The target was a DUF6894 family protein from Bradyrhizobium, possibly a single domain of it, and the binder was a helical miniprotein of 92 residues.

Target sequence: MEHAARLGILELMPKYFFHVHSAKPSHDEVGEDLPDDETAWRAATRLVGEVMRDINGKFRPGQDWSLEVTNEARKPIYFITIGSRKLA

Starting binder: DLEEEIREFRESLVRLADRLYDLIEESRQEEDEDSREYFEEEFQEIQEELEELERQFIRLARLVEAAPSRIARKMIQELRRELRRVRFIAAF

Co-folded model of the target and the binder:
Amino acid sequence: MEHAARLGILELMPKYFFHVHSAKPSHDEVGEDLPDDETAWRAATRLVGEVMRDINGKFRPGQDWSLEVTNEARKPIYFITIGSRKLA
Amino acid sequence: DLEEEIREFRESLVRLADRLYDLIEESRQEEDEDSREYFEEEFQEIQEELEELERQFIRLARLVEAAPSRIARKMIQELRRELRRVRFIAAF
């Protein structure tokens, strides 16, 4: 007897956490249930874009900012870093 | 009742977000040194209120998990994303 019926029976939603590393670090205690790592990556890039638009210059030249995505085992899986400099 | 509690949370988050955006705009318009301390204190207050909202959200999310309501679950999903975005903006 094959065990093919075991595939896809349960809808399991891994949980992902989105942490900010900056001068004012922000640890994500809430998380979000997402179907896979690729979806978490897309959420991370969308979040970065929305935040950069909305802070409207509050991110100052010379500052570094990083977003870290961890899974439910608290293991880092993605890291986005934004740096900035004033050259003149 | 649960949906009403979720709506009240949403109103609190919207008010906090509006205050955060206003504060960011005000801080850009003020250039003097005395204003820096005022804005730092105001941003700290927003952080404290946001931490309280995060605790409230965790409680509501657990109640929604225990309840068979598709409307409440959808509201919680939308609010989770909004809360995360506000948290990120406040971290700058």

The target's site combined helical residues, including Leu47, Val51, Asp54 and Ile55, with strand residues Phe18, Val20, Trp65 and Leu67. Loops contributed Ser22, Lys24 through Glu32, Asn56, Lys58 and Phe59. All structures and binding effects described here were computed rather than measured. Each trial changed the binder and was compared with the baseline, the best design so far.

## Trial 1

The helix 3 substitution p.Ala91Ser was predicted to boost binding. Serine kept alanine's contacts with target Val20 and Ser22 and added a hydrogen bond to target Trp65, suggesting that a small hydroxyl suited this spot. It was carried forward.

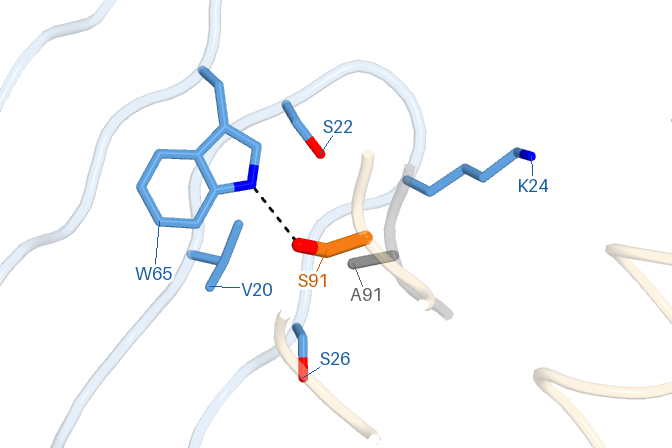
The substitution p.Ala91Ser near target Val20, Ser22 and Trp65, with the old side chain gray, the new one orange and target residues blue. These views use one predicted model apiece and draw its polar contacts as dashes; some don't hold up in repeat predictions, and the text doesn't count them.

## Trial 2

With p.Phe88His in helix 3, the design ranked far worse. Phenylalanine had lain against target Phe18, Val20, Leu47, Val51, Trp65 and Leu67, whereas histidine reached only Val20 and Leu47. Its polar ring was probably a poor match for this hydrophobic patch.

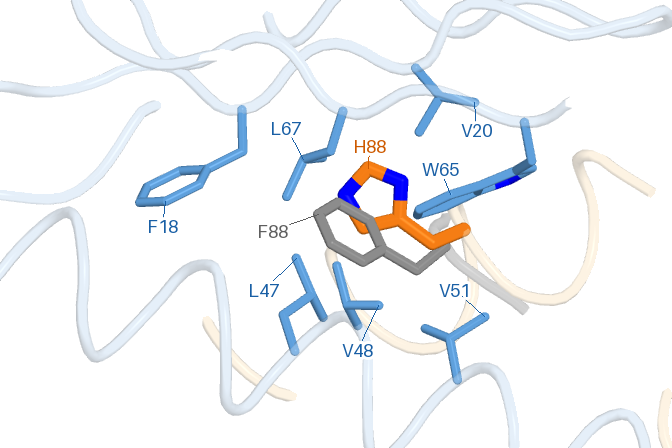
The substitution p.Phe88His with target Phe18, Val20, Leu47, Val51, Trp65 and Leu67.

## Trial 3

Combining p.Ile24Glu in helix 1 with p.Arg85His in helix 3 left predicted binding essentially unchanged. Glutamate formed a salt bridge with target Lys58 but gave up target Ile55. Histidine replaced arginine's salt bridge to target Asp54 with a hydrogen bond, and binder Tyr21 lost its hold on that aspartate. Gains and losses may have cancelled, and neither substitution was kept.

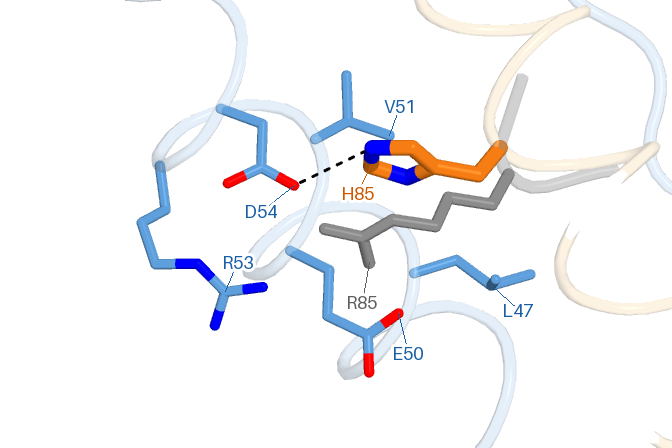
The substitution p.Arg85His with target Leu47, Val51 and Asp54.

## Trial 4

The helix 2 pair p.Phe43Arg and p.Phe57Tyr came out behind in the prediction. Position 43 exchanged packing against target Lys58 for a place beside target Lys24, where like charges may have repelled. Tyrosine preserved the contact with target Val30, but binder Arg81 lost its salt bridge to target Glu32.

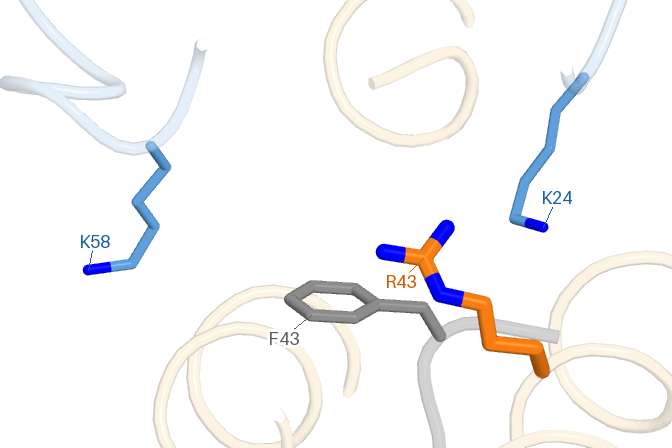
The substitution p.Phe43Arg with target Lys24 and Lys58.

## Trial 5

Introducing p.Arg28Ile in helix 1 made little difference to the ranking. Both side chains rested against target Asn56, so the charge appeared dispensable. The baseline kept its arginine.

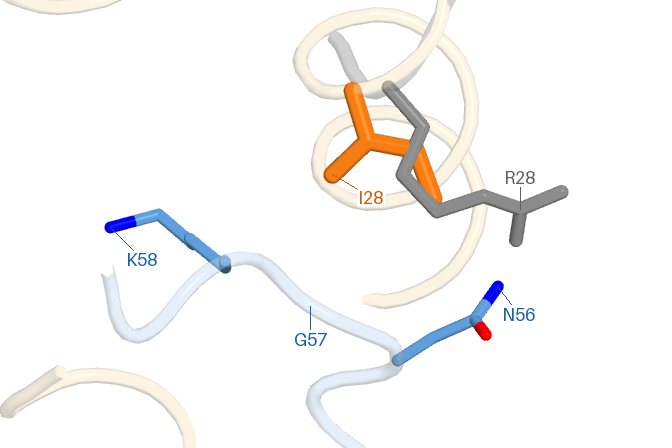
The substitution p.Arg28Ile with target Asn56 and Lys58.

## Trial 6

The design with p.Ile89Val in helix 3 ranked about level with the baseline and was not retained. The shorter side chain still touched target Val51 but no longer reached Ile55, a contact that apparently contributed little here.

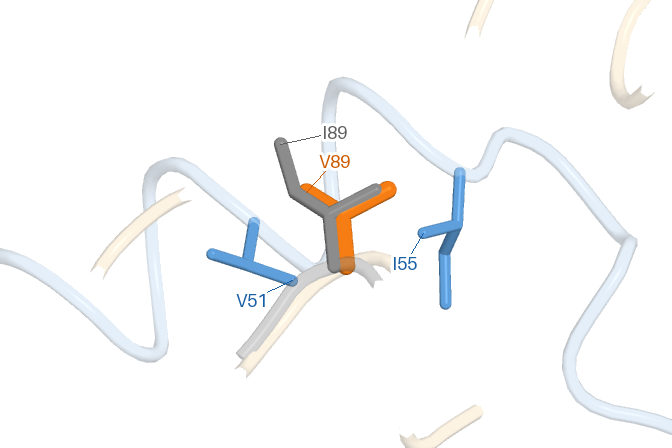
The substitution p.Ile89Val with target Val51 and Ile55.

## Trial 7

Together, p.Ile89Arg and p.Phe92Asp were predicted to destabilize the complex greatly. The binder could not be placed reliably, leaving its new contacts unknown. Isoleucine had met target Val51 and Ile55, and the terminal phenylalanine had covered both, along with Met52, Phe59 and Trp65. Putting charges against this nonpolar surface was probably costly.

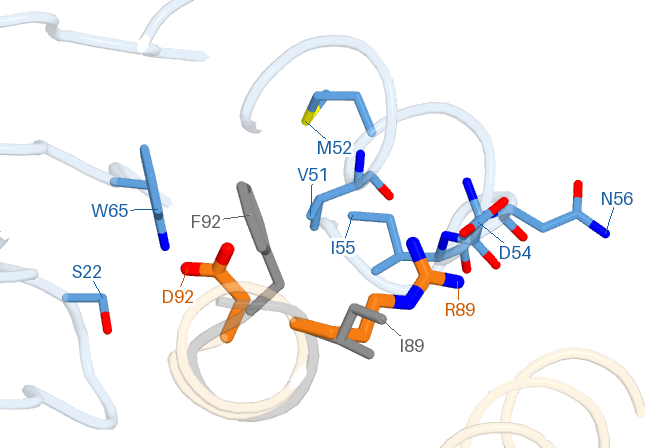
The substitutions p.Ile89Arg and p.Phe92Asp laid onto the earlier design's pose, near target Val51, Ile55 and Trp65.

## Trial 8

The helix 2 substitution p.Gln47Arg came out ahead in the prediction and joined the baseline. Glutamine had only grazed target Lys24, while arginine packed against it, and binder Arg87 gained packing with target Ser26. The added contact may have outweighed the repulsion between arginine and lysine, although the contacts did not fully explain the gain.

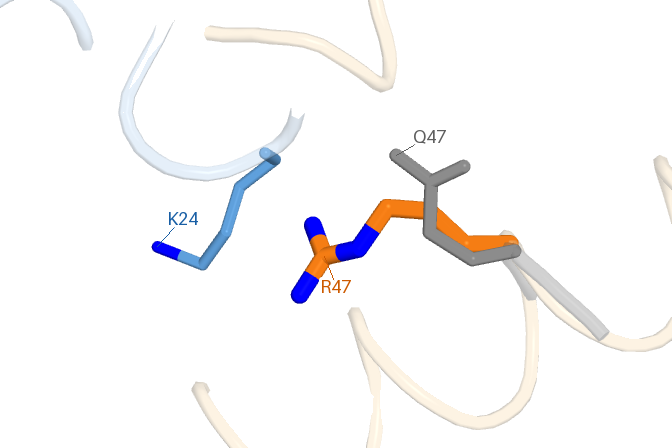
The substitution p.Gln47Arg with target Lys24.

## Trial 9

Pairing p.Arg47Tyr with p.Phe92Tyr was predicted to diminish binding sharply. Tyr47 still lay against target Lys24. Tyr92 kept phenylalanine's hydrophobic partners and hydrogen-bonded to target Trp65, but lost the backbone hydrogen bond to target Lys58. Binder Arg85 and Arg87 also lost polar contacts. The added hydroxyl may have shifted the terminus, but neither substitution was tested alone.

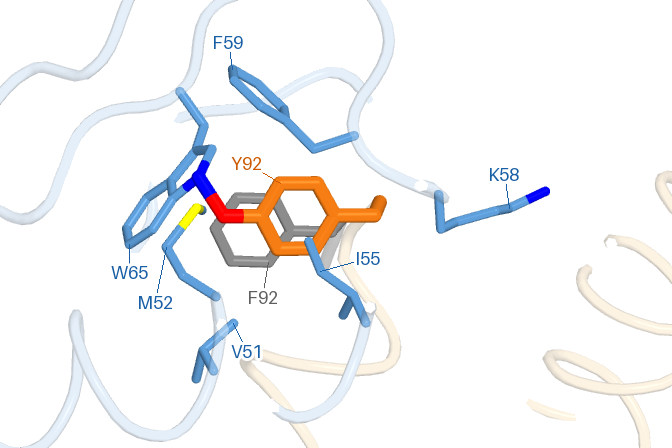
The substitution p.Phe92Tyr with target Ile55, Lys58, Phe59 and Trp65.

## Trial 10

On the updated baseline, p.Arg28Ile again had no appreciable predicted effect. Isoleucine took over the packing against target Asn56, as before, and was not adopted.

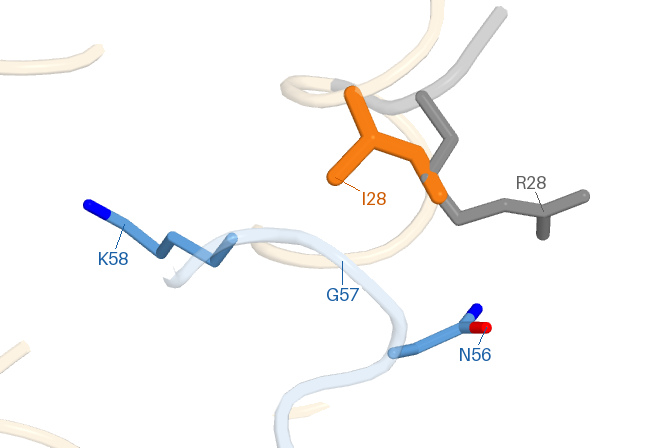
The substitution p.Arg28Ile with target Asn56 and Lys58.

## Trial 11

The design carrying p.Glu54Gln in helix 2 and p.Phe88Val ranked better, and both were kept. Glutamine removed a negative charge near target Asp28, stayed against Val30 and hydrogen-bonded to the target's Glu29 backbone. Valine lost target Phe18 and Leu67 but retained Val20, Leu47, Val51 and Trp65. Relief of repulsion may have helped, though the two effects were not separated. Set beside the histidine result, this suggested that nonpolar character mattered more than size at position 88.

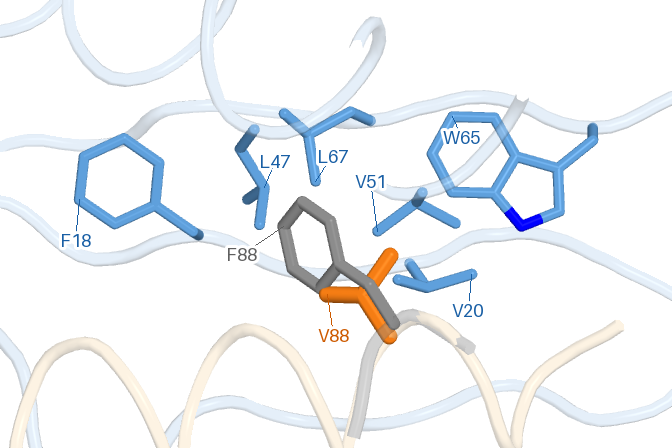
The substitution p.Phe88Val with target Val20, Leu47, Val51 and Trp65.

## Trial 12

Predicted binding diminished with p.Leu83Ala in helix 3 and p.Phe92Met. Alanine gave up leucine's marginal contact with target Val30. Methionine kept most of phenylalanine's partners but missed target Met52, and binder Ser91 lost its hydrogen bond to target Trp65. Trimming the leucine might also have loosened the binder's own helices, so the cause remained uncertain.

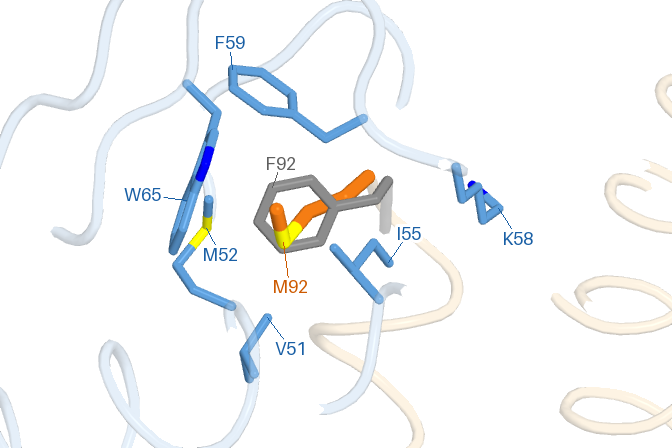
The substitution p.Phe92Met with target Val51, Met52, Ile55 and Trp65.

## Trial 13

The combination of p.Phe43Glu and p.Arg81Met, the latter in helix 3, was neutral in the prediction and was set aside. Glutamate formed salt bridges with target Lys24 and Lys58, while binder Glu40 lost its own to that same Lys24. Methionine abandoned arginine's salt bridge to target Glu32. The new charge pairs may simply have offset the lost ones.

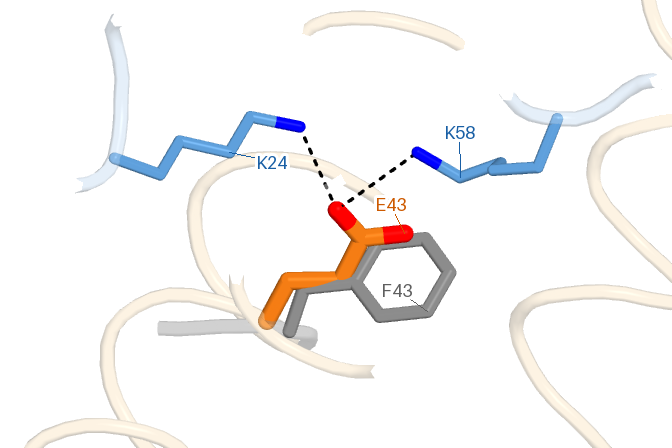
The substitution p.Phe43Glu with target Lys24 and Lys58.

## Trial 14

Jointly, p.Ile89Met and p.Phe92Val were predicted to stabilize the complex, and both entered the baseline. Methionine extended beyond target Val51 to Asp54 and Ile55. Valine retained phenylalanine's contacts except target Met52. Binder Glu25 and Ala90 gained hydrogen bonds to target Asn56 and Lys58, respectively, although Ser91 lost its bond to target Trp65. A smaller terminal residue beside a longer, flexible one may have seated the helix more closely.

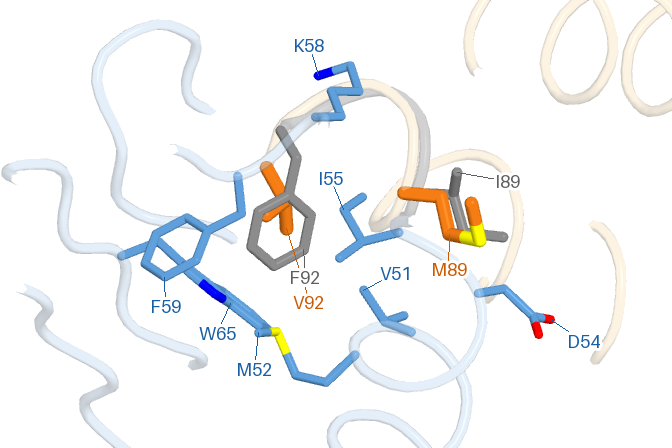
The substitutions p.Ile89Met and p.Phe92Val with target Val51, Asp54, Ile55 and Trp65.

## Trial 15

With p.Arg84Tyr in helix 3 and p.Val92Ile, the design fell far behind in the prediction. Tyrosine kept arginine's packing on target Phe18 and Leu47 and hydrogen-bonded to the Phe18 backbone, but forfeited the salt bridge to target Glu32. Isoleucine lost target Val51 and Phe59. Binder Tyr21 and Gln54 also lost contacts, suggesting a wider shift that new salt bridges from binder Arg80 did not offset.

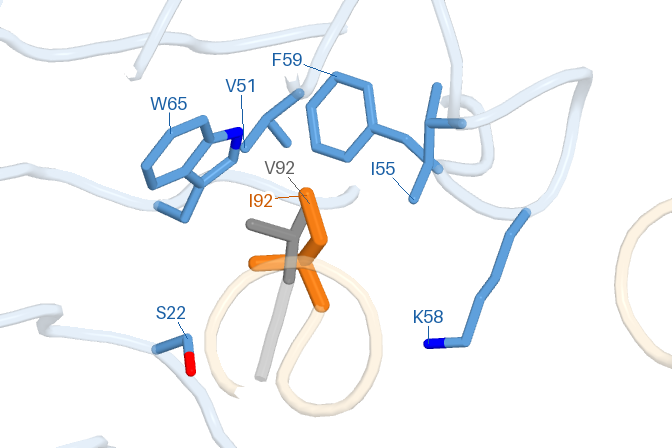
The substitution p.Val92Ile with target Val51, Ile55, Phe59 and Trp65.

## Trial 16

The pair p.Gln54Leu and p.Arg80Gly, the latter in helix 3, ranked worse. Leucine could not make glutamine's hydrogen bond to the target's Glu29 backbone. Glycine removed arginine's packing on target Val30 and Glu32 and its hydrogen bond to the Gly31 backbone. Both changes probably loosened the grip on this loop, and glycine may also have weakened the helix.

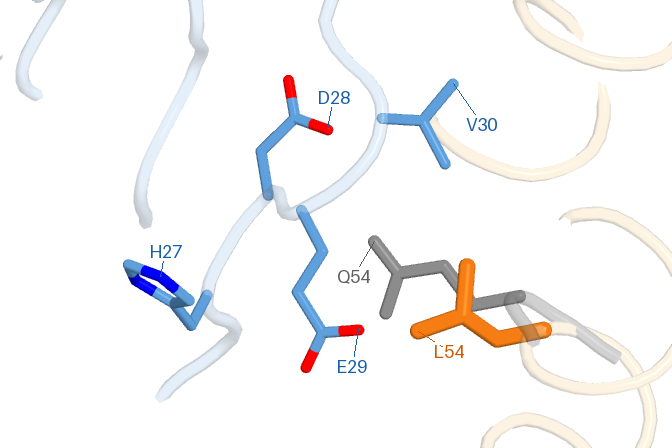
The substitution p.Gln54Leu with target Asp28, Glu29 and Val30.

## Final design and target preferences

The best design came from trial 14 and carried p.Gln47Arg, p.Glu54Gln, p.Phe88Val, p.Ile89Met, p.Ala91Ser and p.Phe92Val. It ranked far better than the start, with a confidently predicted interface.

Final binder: DLEEEIREFRESLVRLADRLYDLIEESRQEEDEDSREYFEEEFQEIREELEELQRQFIRLARLVEAAPSRIARKMIQELRRELRRVRVMASV

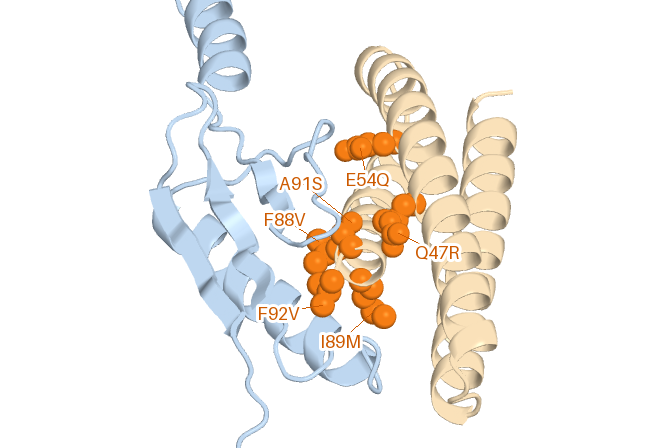
The final complex, with the target pale blue, the binder pale orange and side chains that differ from the start as orange spheres.

The predictions favored nonpolar side chains at binder positions 88, 89 and 92, covering target Val20, Leu47, Val51, Ile55, Phe59 and Trp65. Valine, methionine and valine, respectively, served in the best design, with a small serine at 91. Around this core, they favored arginine at 47 against target Lys24, and neutral glutamine at 54 beside the target's acidic loop. Binder Arg80, Arg81, Arg84 and Arg87 also engaged that loop, while Tyr21 and Arg85 held target Asp54. Position 28 accepted either arginine or isoleucine.

The predictions argued against histidine at 88 and against charges at 89 and 92 together. Designs that lost Arg80 or Arg84, or carried tyrosine, methionine or isoleucine at 92, also ranked lower, although each of those changes came with a second substitution.